Student: The target is the stage 0 sporulation protein A homolog from Tindallia, possibly just one domain of it: MKILIAEDHHPSSYVLKKFLEIYGECTLVENGMDAVNSFLQSLKEGEGFDLICLDILMPKMDGLKTLQSIRKIQEKMKNENKKEPRIIMVTALEETDNIYKAFEEGCDAYLVKPYTKEKLEATLKKLDILPKEST

The starting binder is a nanobody: QVQLQESGGGLVQAGGSLRLSCAASGYTISTSSMGWYRQAPGKEREFVAAIFKRGATYYADSVKGRFTISRDNAKNTVYLQMNSLKPEDTAVYYCAARPSYSSGYEYWGQGTQVTVSS

This is the structural model for those sequences.
Amino acid sequence: MKILIAEDHHPSSYVLKKFLEIYGECTLVENGMDAVNSFLQSLKEGEGFDLICLDILMPKMDGLKTLQSIRKIQEKMKNENKKEPRIIMVTALEETDNIYKAFEEGCDAYLVKPYTKEKLEATLKKLDILPKEST
Amino acid sequence: QVQLQESGGGLVQAGGSLRLSCAASGYTISTSSMGWYRQAPGKEREFVAAIFKRGATYYADSVKGRFTISRDNAKNTVYLQMNSLKPEDTAVYYCAARPSYSSGYEYWGQGTQVTVSS
């Protein structure tokens, strides 16, 4: 599977990449604008991403606006045999209003930093995302 | 025109259960978010639970583990299963619909009374 990670904090993005690389090929970007551009490019070159992980607090374009943009693009292309990505918010923001808004804008899960490996695995399992070596 | 009709409210003893239903007409529930809100006497209307277009659910902390929101797209109906009810859950319960992407407005039902006796 193809995975997009949008996180401007390098240690956080590296840790998430290490957890996710047993699930698929990870692409890292550091802001929301680059996340949207990577998503568009993946649709141009193929079927898009299977999983997108977004932080909310990012430069240039925050993760909630990024989520909204990605879902708008996906909706416009829903009849073109493209993947519908699962989107997980991975962020330090824990206020109920941010969580509600993220789900309203179309995320599939919300994971508050700091998180354990076990919490990430449980979240992925709930979305029917399993590692390549889950047997 | 959109109409939301709640049912299933009533009087129940503390620790009991009720299942609320919200039947929609003029609105396809599978294309947007649906939610439950409640208003106790003398209080502001508060969020209880939501089910989002993509199937994710979210609950107010006060009801987590006790309430379950679900929907049946074939019947165009949203449910709220309420278990382990407490007197603090006493309120009028409202079903609400939220268009998915371009609207800041919600459609509301008339409400159904839930009363939990001690």
């Amino acid at each position: 599977m193809k995975i997009l990670i949008a996180e401007d904090h390098h240690p956080s993005s590296y840790v998430l990449k290490k957890f996710l690389e047993i699930y698929g090929e990870c692409t890292l970007v550091e802001n929301g604008m680059d996340a949207v551009n990577s998503f568009l490019q993946s649709l141009k070159e193929g079927e898009g991403f299977d999983l997108i992980c977004l932080d909310i607090l990012m430069p240039k374009m925050d993760g909630l606006k990024t989520l909204q943009s990605i879902r708008k693009i996906q909706e416009k292309m829903k009849n073109e045999n493209k993947k519908e990505p699962r989107i997980i918010m991975v962020t330090a923001l824990e206020e109920t209003d941010n969580i509600y808004k993220a789900f309203e804008e179309g995320c599939d899960a919300y994971l508050v930093k700091p998180y354990t490996k076990e919490k990430l695995e449980a979240t992925l399992k709930k979305l029917d995302i399993l590692p390549k070596e889950s047997t | 025109q959109v109409q939301l009709q709640e049912s299933g409210g009533g009087l129940v003893q503390a620790g009991g259960s009720l299942r609320l239903s919200c039947a929609a007409s003029g609105y396809t529930i599978s294309t947007s978010s649906m939610g439950w809100y409640r208003q106790a006497p003398g209080k502001e209307r508060e969020f209880v639970a939501a089910i989002f277009k993509r199937g994710a659910t979210y609950y107010a902390d006060s009801v987590k583990g006790r309430f379950t929101i679900s929907r049946d797209n074939a019947k165009n109906t949203v449910y709220l299963q309420m278990n382990s009810l407490k007197p603090e859950d006493t309120a009028v319960y409202y079903c609400a619909a939220r268009p998915s992407y371009s609207s800041g407005y919600e459609y509301w039902g008339q409400g159904t009374q839930v009363t939990v006796s001690s």

Where do they meet?

Tutor: All the structures and outcomes here are computed, and none is measured in an assay. Numbering runs sequentially along each chain, without an antibody scheme. The binder's framework Phe47, CDR2 residues Ala50, Phe52, Ala56 and Tyr58, and CDR3 Arg98 cover a helical patch formed by target Ile99, Tyr100, Phe103 and Glu104. Nearby, CDR2 Arg54 reaches the target's charged Arg71, Glu84 and Asp108.

Student: In the binder, CDR1 Ser33 hydrogen-bonds to target Glu104, and Tyr58 rests against target Ile99 and Phe103. How would Ser33Asp with Tyr58Trp change engagement?

Tutor: It weakens predicted engagement, and no reliable pose emerges. Aspartate may repel target Glu104, or tryptophan may fit poorly, but the effects can't be separated.

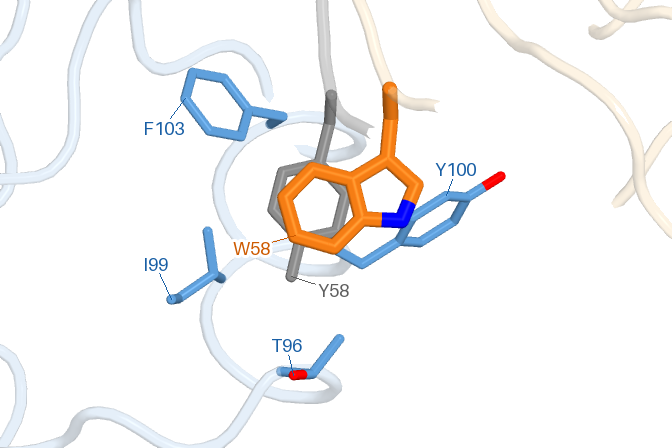
Binder Tyr58Trp near target Ile99, Tyr100 and Phe103, with the old side chain gray, the new one orange and target residues blue. These views use one predicted model apiece and draw its polar contacts as dashes; the text follows the consensus of the predictions, so the two can differ.

Student: Binder Arg54 forms salt bridges with target Glu84 and Asp108 and touches Arg71 and Gly106. Would Arg54His with Tyr58Trp hurt the grip?

Tutor: Yes, it is expected to weaken binding. The pose is uncertain, though a shorter, mostly neutral histidine probably can't maintain those bridges.

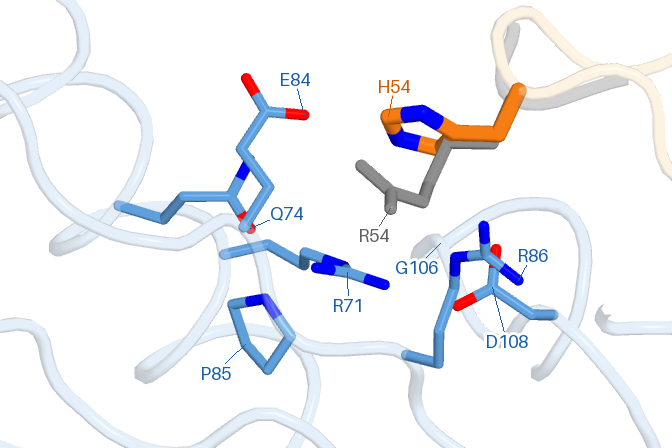
Binder Arg54His, overlaid on the earlier pose, near target Arg71, Glu84 and Asp108.

Student: Binder Lys53 has no consistent contact, unlike its salt-bridging neighbor. Tell me plainly whether Lys53Val with Arg54Tyr helps or harms.

Tutor: It harms predicted binding greatly. Removing two positive charges near acidic target residues could be costly, but there is no dependable pose to show it.

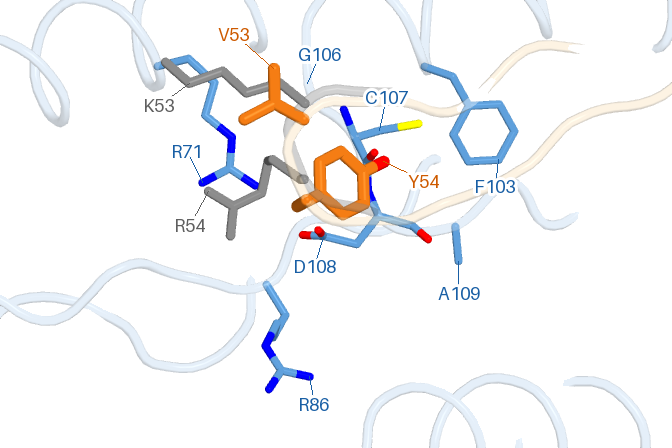
Binder Lys53Val and Arg54Tyr, overlaid on the earlier pose, near target Arg71, Arg86 and Asp108.

Student: Does Arg54Phe with Tyr58Phe, changing the residues against target Asp108 and Ile99 respectively, make a weaker binder?

Tutor: No, a far stronger one in the prediction, and this design becomes the baseline. The binder shifts: Phe54 lies against target Asp108 and Leu127, Phe58 adds target Tyr100 to Ile99 and Phe103, and Ser33 loses its hydrogen bond. Nonpolar packing and relief from repulsion by target Arg71 may outweigh the lost salt bridges, though neither mutation earns the credit alone.

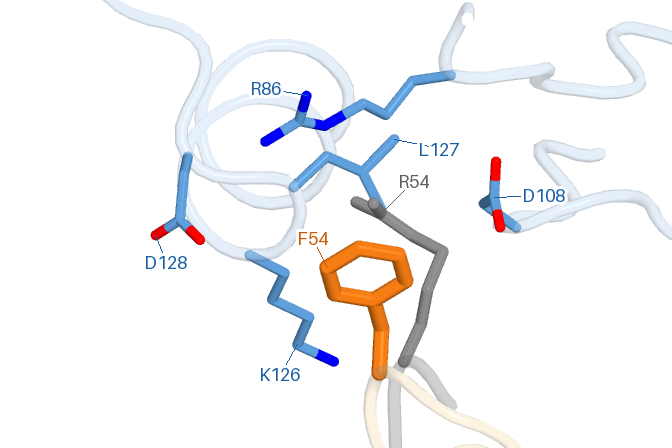
Binder Arg54Phe near target Arg86, Asp108 and Leu127, with the old binder overlaid on the new pose.

Student: Binder Arg98 now touches target Glu104 and hydrogen-bonds to its backbone, while Phe58 covers the helical patch. Can you tell me whether Phe58Val with Arg98Asn improves or worsens binding?

Tutor: It worsens modelled binding sharply. Val58 misses target Ile99, Asn98 only grazes target Glu104, and binder Phe52 loses target Tyr100 and Glu104. Both replacements seem too short, and new hydrogen bonds elsewhere don't compensate.

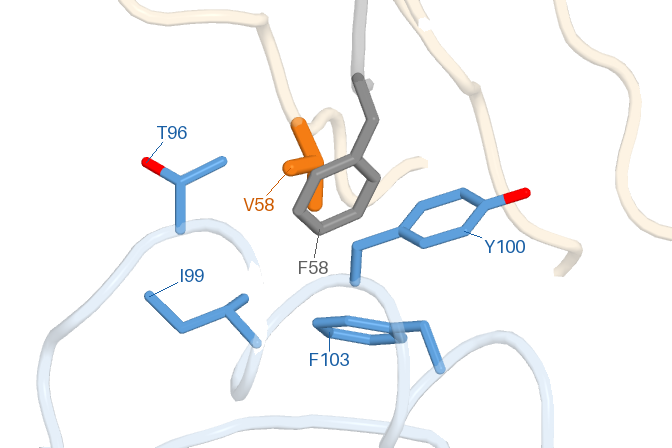
Binder Phe58Val beside target Ile99, Tyr100 and Phe103.

Student: Binder Ala56 touches target Phe103, and CDR3 Tyr101 touches target Glu84. How would Ala56Leu with Tyr101Arg change engagement?

Tutor: Predicted engagement becomes much weaker, with no trustworthy pose. Leucine may crowd a space suited to alanine, and arginine may be a poor substitute for the ring.

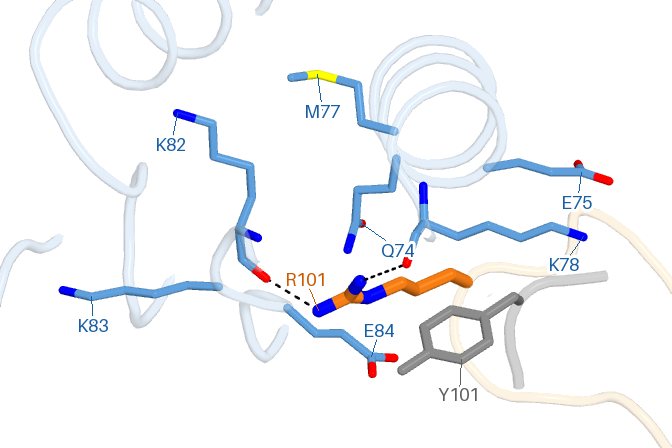
Binder Tyr101Arg near target Glu75, Lys78 and Glu84.

Student: Would Phe58Asp with Tyr101Leu, replacing the rings on the helical patch and target Glu84, hurt the grip?

Tutor: Yes, computed binding falls steeply. No clear pose results, but burying aspartate's charge against a hydrophobic patch is probably unfavorable.

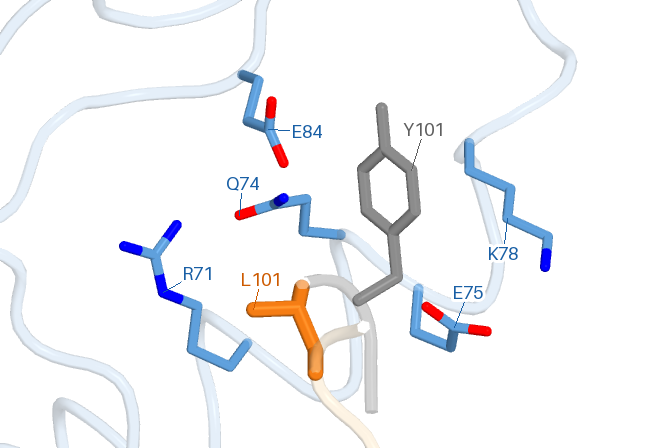
Binder Tyr101Leu, overlaid on the earlier pose, near target Arg71, Lys78 and Glu84.

Student: Return to binder Phe58 on that patch and Arg98 on target Glu104. Does Phe58Trp with Arg98Asn help or harm?

Tutor: It harms predicted binding substantially. Trp58 touches target Thr96, Ile99 and Tyr100 but leaves Phe103, while binder Asn98 and Phe52 both lack contact with target Glu104. Both designs carrying Asn98 fare badly, which hints that arginine's reach matters, although both also alter position 58.

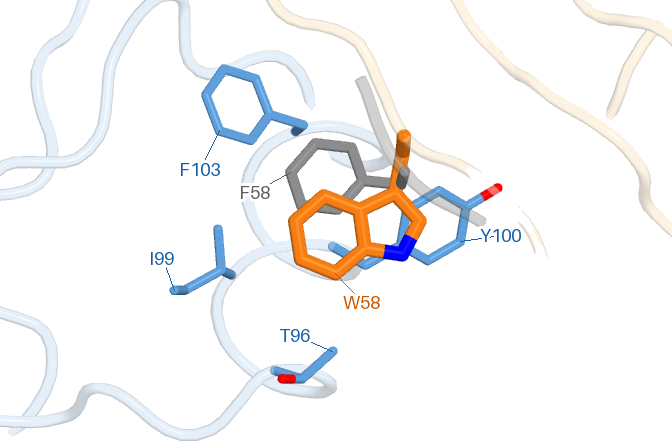
Binder Phe58Trp beside target Thr96, Ile99, Tyr100 and Phe103.

Student: Binder Phe54 meets target Asp108 and Leu127, and Ala56 meets target Phe103. Does Phe54Arg with Ala56Pro improve or worsen binding?

Tutor: It is predicted to worsen it greatly, and the pose is unresolved. Arginine may sacrifice the ring's packing, and proline could distort CDR2.

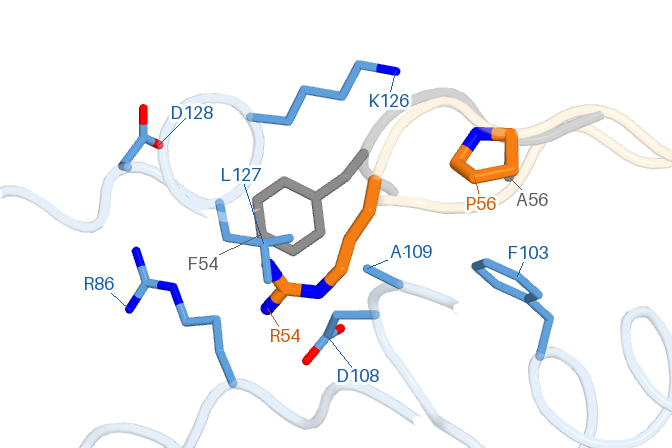
Binder Phe54Arg and Ala56Pro, overlaid on the earlier pose, near target Phe103, Asp108 and Leu127.

Student: Binder Phe52 spans target Tyr100, Phe103 and Glu104, and Tyr101 still meets target Glu84. How would Phe52Lys with Tyr101Gln change engagement?

Tutor: It weakens modelled engagement severely. Without a reliable pose, I can only infer that a flexible, charged lysine is ill suited to the target's aromatic rings.

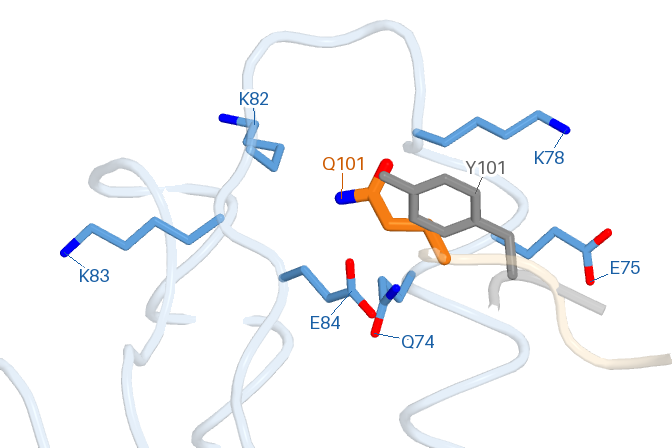
Binder Tyr101Gln near target Gln74, Lys78 and Glu84.

Student: Would Phe52Val with Phe58Val, keeping both residues on the helical patch hydrophobic, hurt the grip?

Tutor: Yes, predicted binding is far weaker. Val52 retains only target Phe103, although Val58 still reaches target Ile99, Tyr100 and Phe103. Binder Tyr37, Asp61 and Ser100 gain hydrogen bonds, but these apparently can't replace the broad surfaces of two rings.

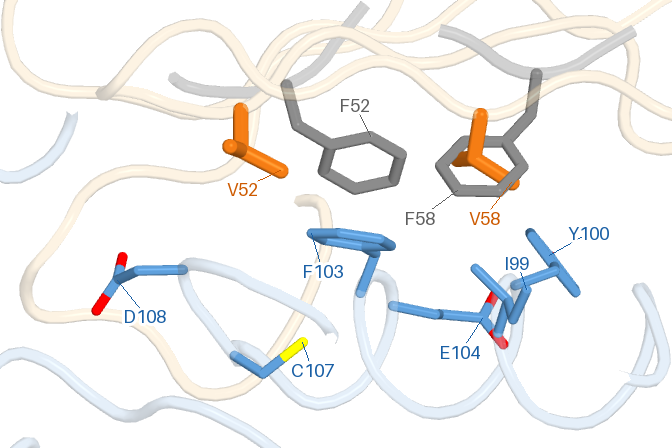
Binder Phe52Val and Phe58Val near target Ile99, Tyr100, Phe103 and Glu104.

Student: Phe54Tyr with Phe58Tyr adds hydroxyls to the rings against target Leu127 and the helical patch. Plainly, does that help or harm?

Tutor: It harms computed binding. Tyr54 keeps its partners and adds target Arg86, but Tyr58 loses target Tyr100, and binder Phe52 loses target Glu104. The hydroxyls may be costly to bury. This design differs from the much poorer Lys53Val and Arg54Tyr design only in keeping Lys53, suggesting that valine is a liability there.

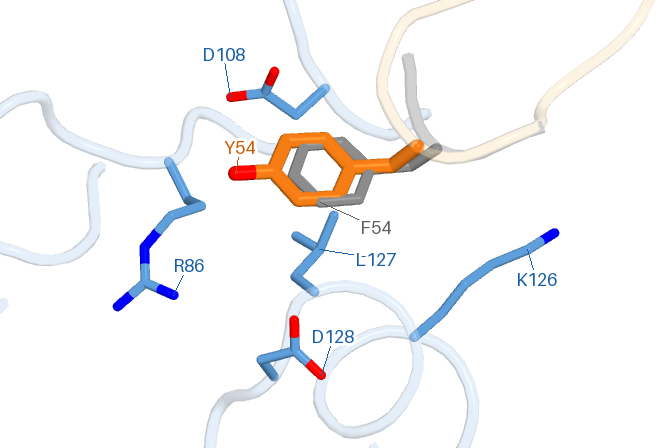
Binder Phe54Tyr beside target Arg86, Asp108 and Leu127.

Student: In the baseline, binder Lys53 just brushes target Glu84, and CDR3 Ser100 has no lasting contact. Does Lys53Arg with Ser100Gly make a weaker binder?

Tutor: No, it is predicted to make a stronger one, and both mutations join the baseline. Arg53 forms a salt bridge with target Glu84, despite the target's positive Arg86 nearby, and binder Tyr101 gains a hydrogen bond to target Asp108. Gly100 has no consistent partner. Arginine's reach may help, or glycine may let CDR3 settle, or both.

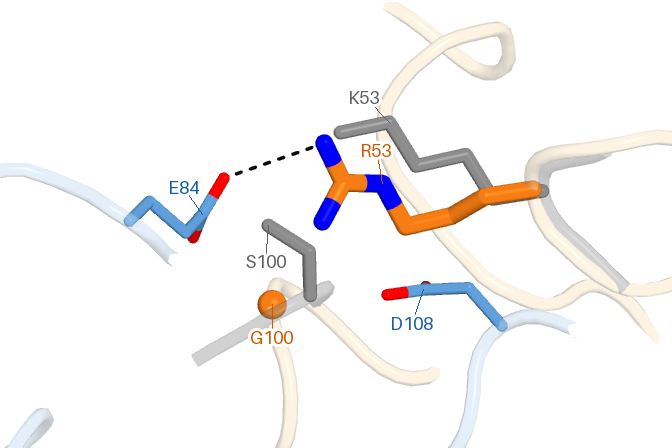
Binder Lys53Arg and Ser100Gly with target Glu84 and Asp108.

Student: Binder Phe54 now touches target Arg86, Asp108 and Leu127, and Ala56 remains on target Phe103. Can you tell me whether Phe54Tyr with Ala56Gly improves or worsens binding?

Tutor: It worsens predicted binding markedly. Tyr54 keeps the same partners, but Gly56 loses contact and binder Phe52 leaves target Tyr100, though hydrogen bonds appear elsewhere. Alanine's methyl group may help seat CDR2.

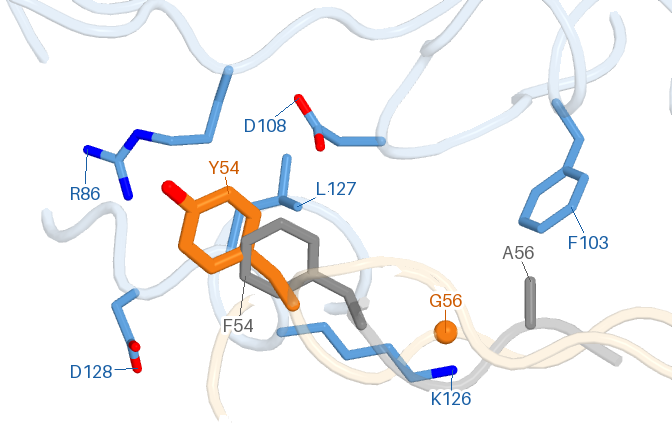
Binder Phe54Tyr and Ala56Gly near target Arg86, Phe103, Asp108 and Leu127.

Student: Binder Ala56 and Phe58 both touch target Phe103. How would Ala56Ile with Phe58Tyr change engagement?

Tutor: Expected engagement is much weaker. Ile56 still meets target Phe103, but Tyr58 trades target Ile99 and Phe103 for Thr96, keeping Tyr100. Binder Tyr101 swaps its hydrogen bond with target Asp108 for one with Glu84. The added bulk may push CDR2 out of register.

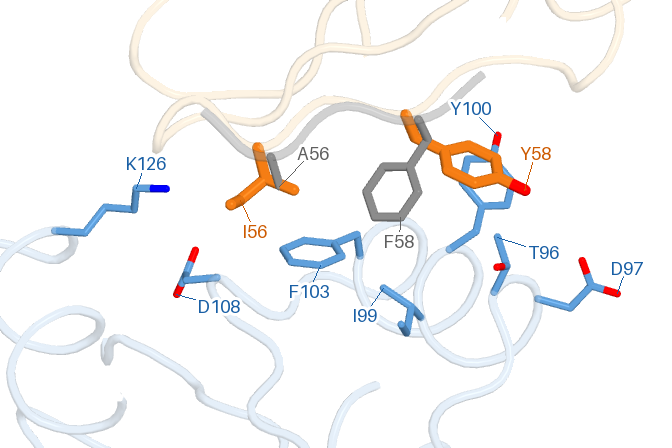
Binder Ala56Ile and Phe58Tyr near target Thr96, Ile99, Tyr100 and Phe103.

Student: Would Phe54Arg with Phe58Tyr, restoring the starting residues where the rings meet target Leu127 and the helical patch, hurt the grip?

Tutor: Yes, modelled binding drops a long way. The pose moves, and Arg54 regains salt bridges to target Glu84 and Asp108 but sits near the positive Arg71 and Arg86. Tyr58 touches only target Thr96 and Tyr100. The bridges seem not to repay the repulsion and lost packing.

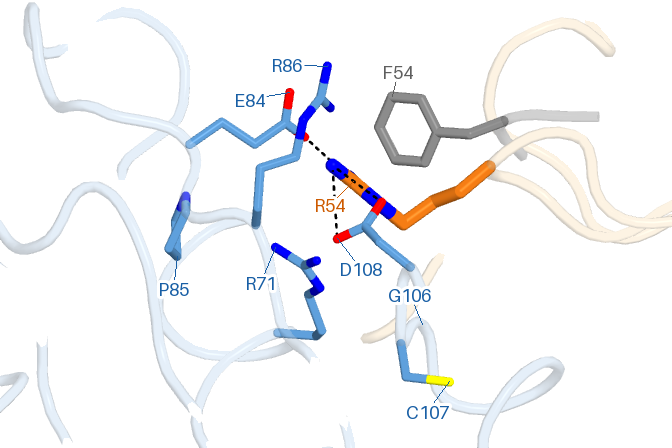
Binder Phe54Arg near target Arg71, Glu84, Arg86 and Asp108, with the old binder overlaid on the new pose.

Student: Binder Tyr101 hydrogen-bonds to target Arg71 and Asp108 and lies against Arg71, Glu84 and Gly106, while Ala56 touches target Phe103. Tell me whether Ala56Val with Tyr101Asp helps or harms.

Tutor: It harms predicted binding heavily. Val56 keeps target Phe103, but Asp101 gives up tyrosine's contacts for a salt bridge with target Lys78, close to the negative Glu75. Losing that network is a plausible cause, though valine's bulk may contribute.

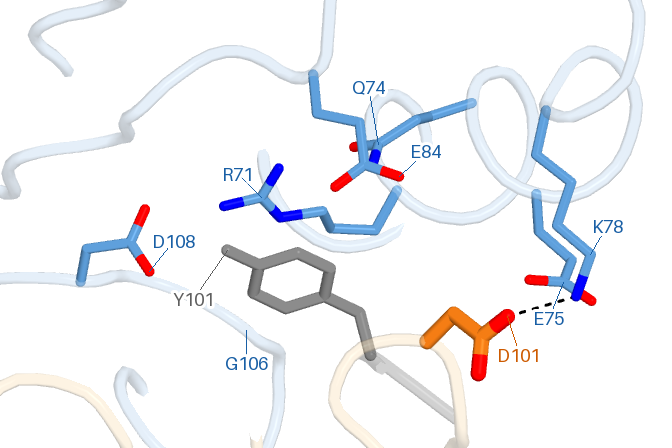
Binder Tyr101Asp near target Arg71, Glu75, Lys78 and Asp108.

Student: Which design is best overall?

Tutor: The one carrying Lys53Arg, Arg54Phe, Tyr58Phe and Ser100Gly. It is predicted to bind far better than the start, with moderate confidence in its interface: QVQLQESGGGLVQAGGSLRLSCAASGYTISTSSMGWYRQAPGKEREFVAAIFRFGATFYADSVKGRFTISRDNAKNTVYLQMNSLKPEDTAVYYCAARPGYSSGYEYWGQGTQVTVSS

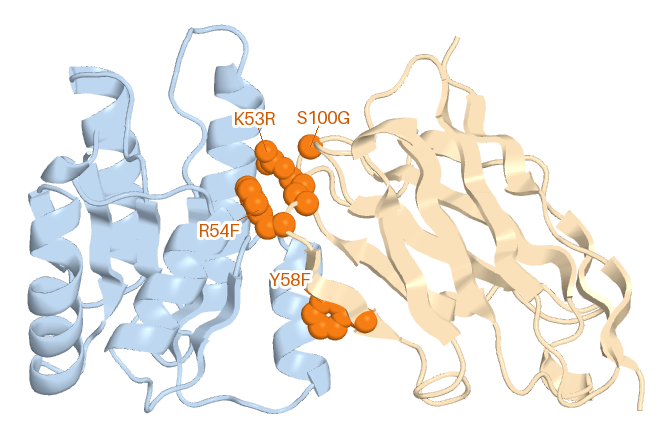
The whole final complex, with the target pale blue, the binder pale orange and side chains that differ from the start as orange spheres.

Student: What does this target want from a binder?

Tutor: The mutations come in pairs, so preferences at single positions are inferences. The predictions favor aromatic cover over target Ile99, Tyr100 and Phe103, supplied by binder Phe47, Phe52 and Phe58, with a small Ala56 alongside. They also favor binder Phe54 against target Arg86, Asp108 and Leu127.

Around that core, they favor long side chains making specific polar contacts: binder Arg53 to target Glu84, binder Arg98 to the backbone of target Glu104, and binder Tyr101 to target Arg71 and Asp108, perhaps aided by the flexible Gly100 beside it.

In the binder, they argue against small or charged residues at 52 and 58, tryptophan at 58, hydroxyls on the rings at 54 and 58, arginine at 54, and the replacements tried for Ala56, Arg98 and Tyr101. Above all, they favor keeping the aromatic packing intact over adding polar contacts at its expense.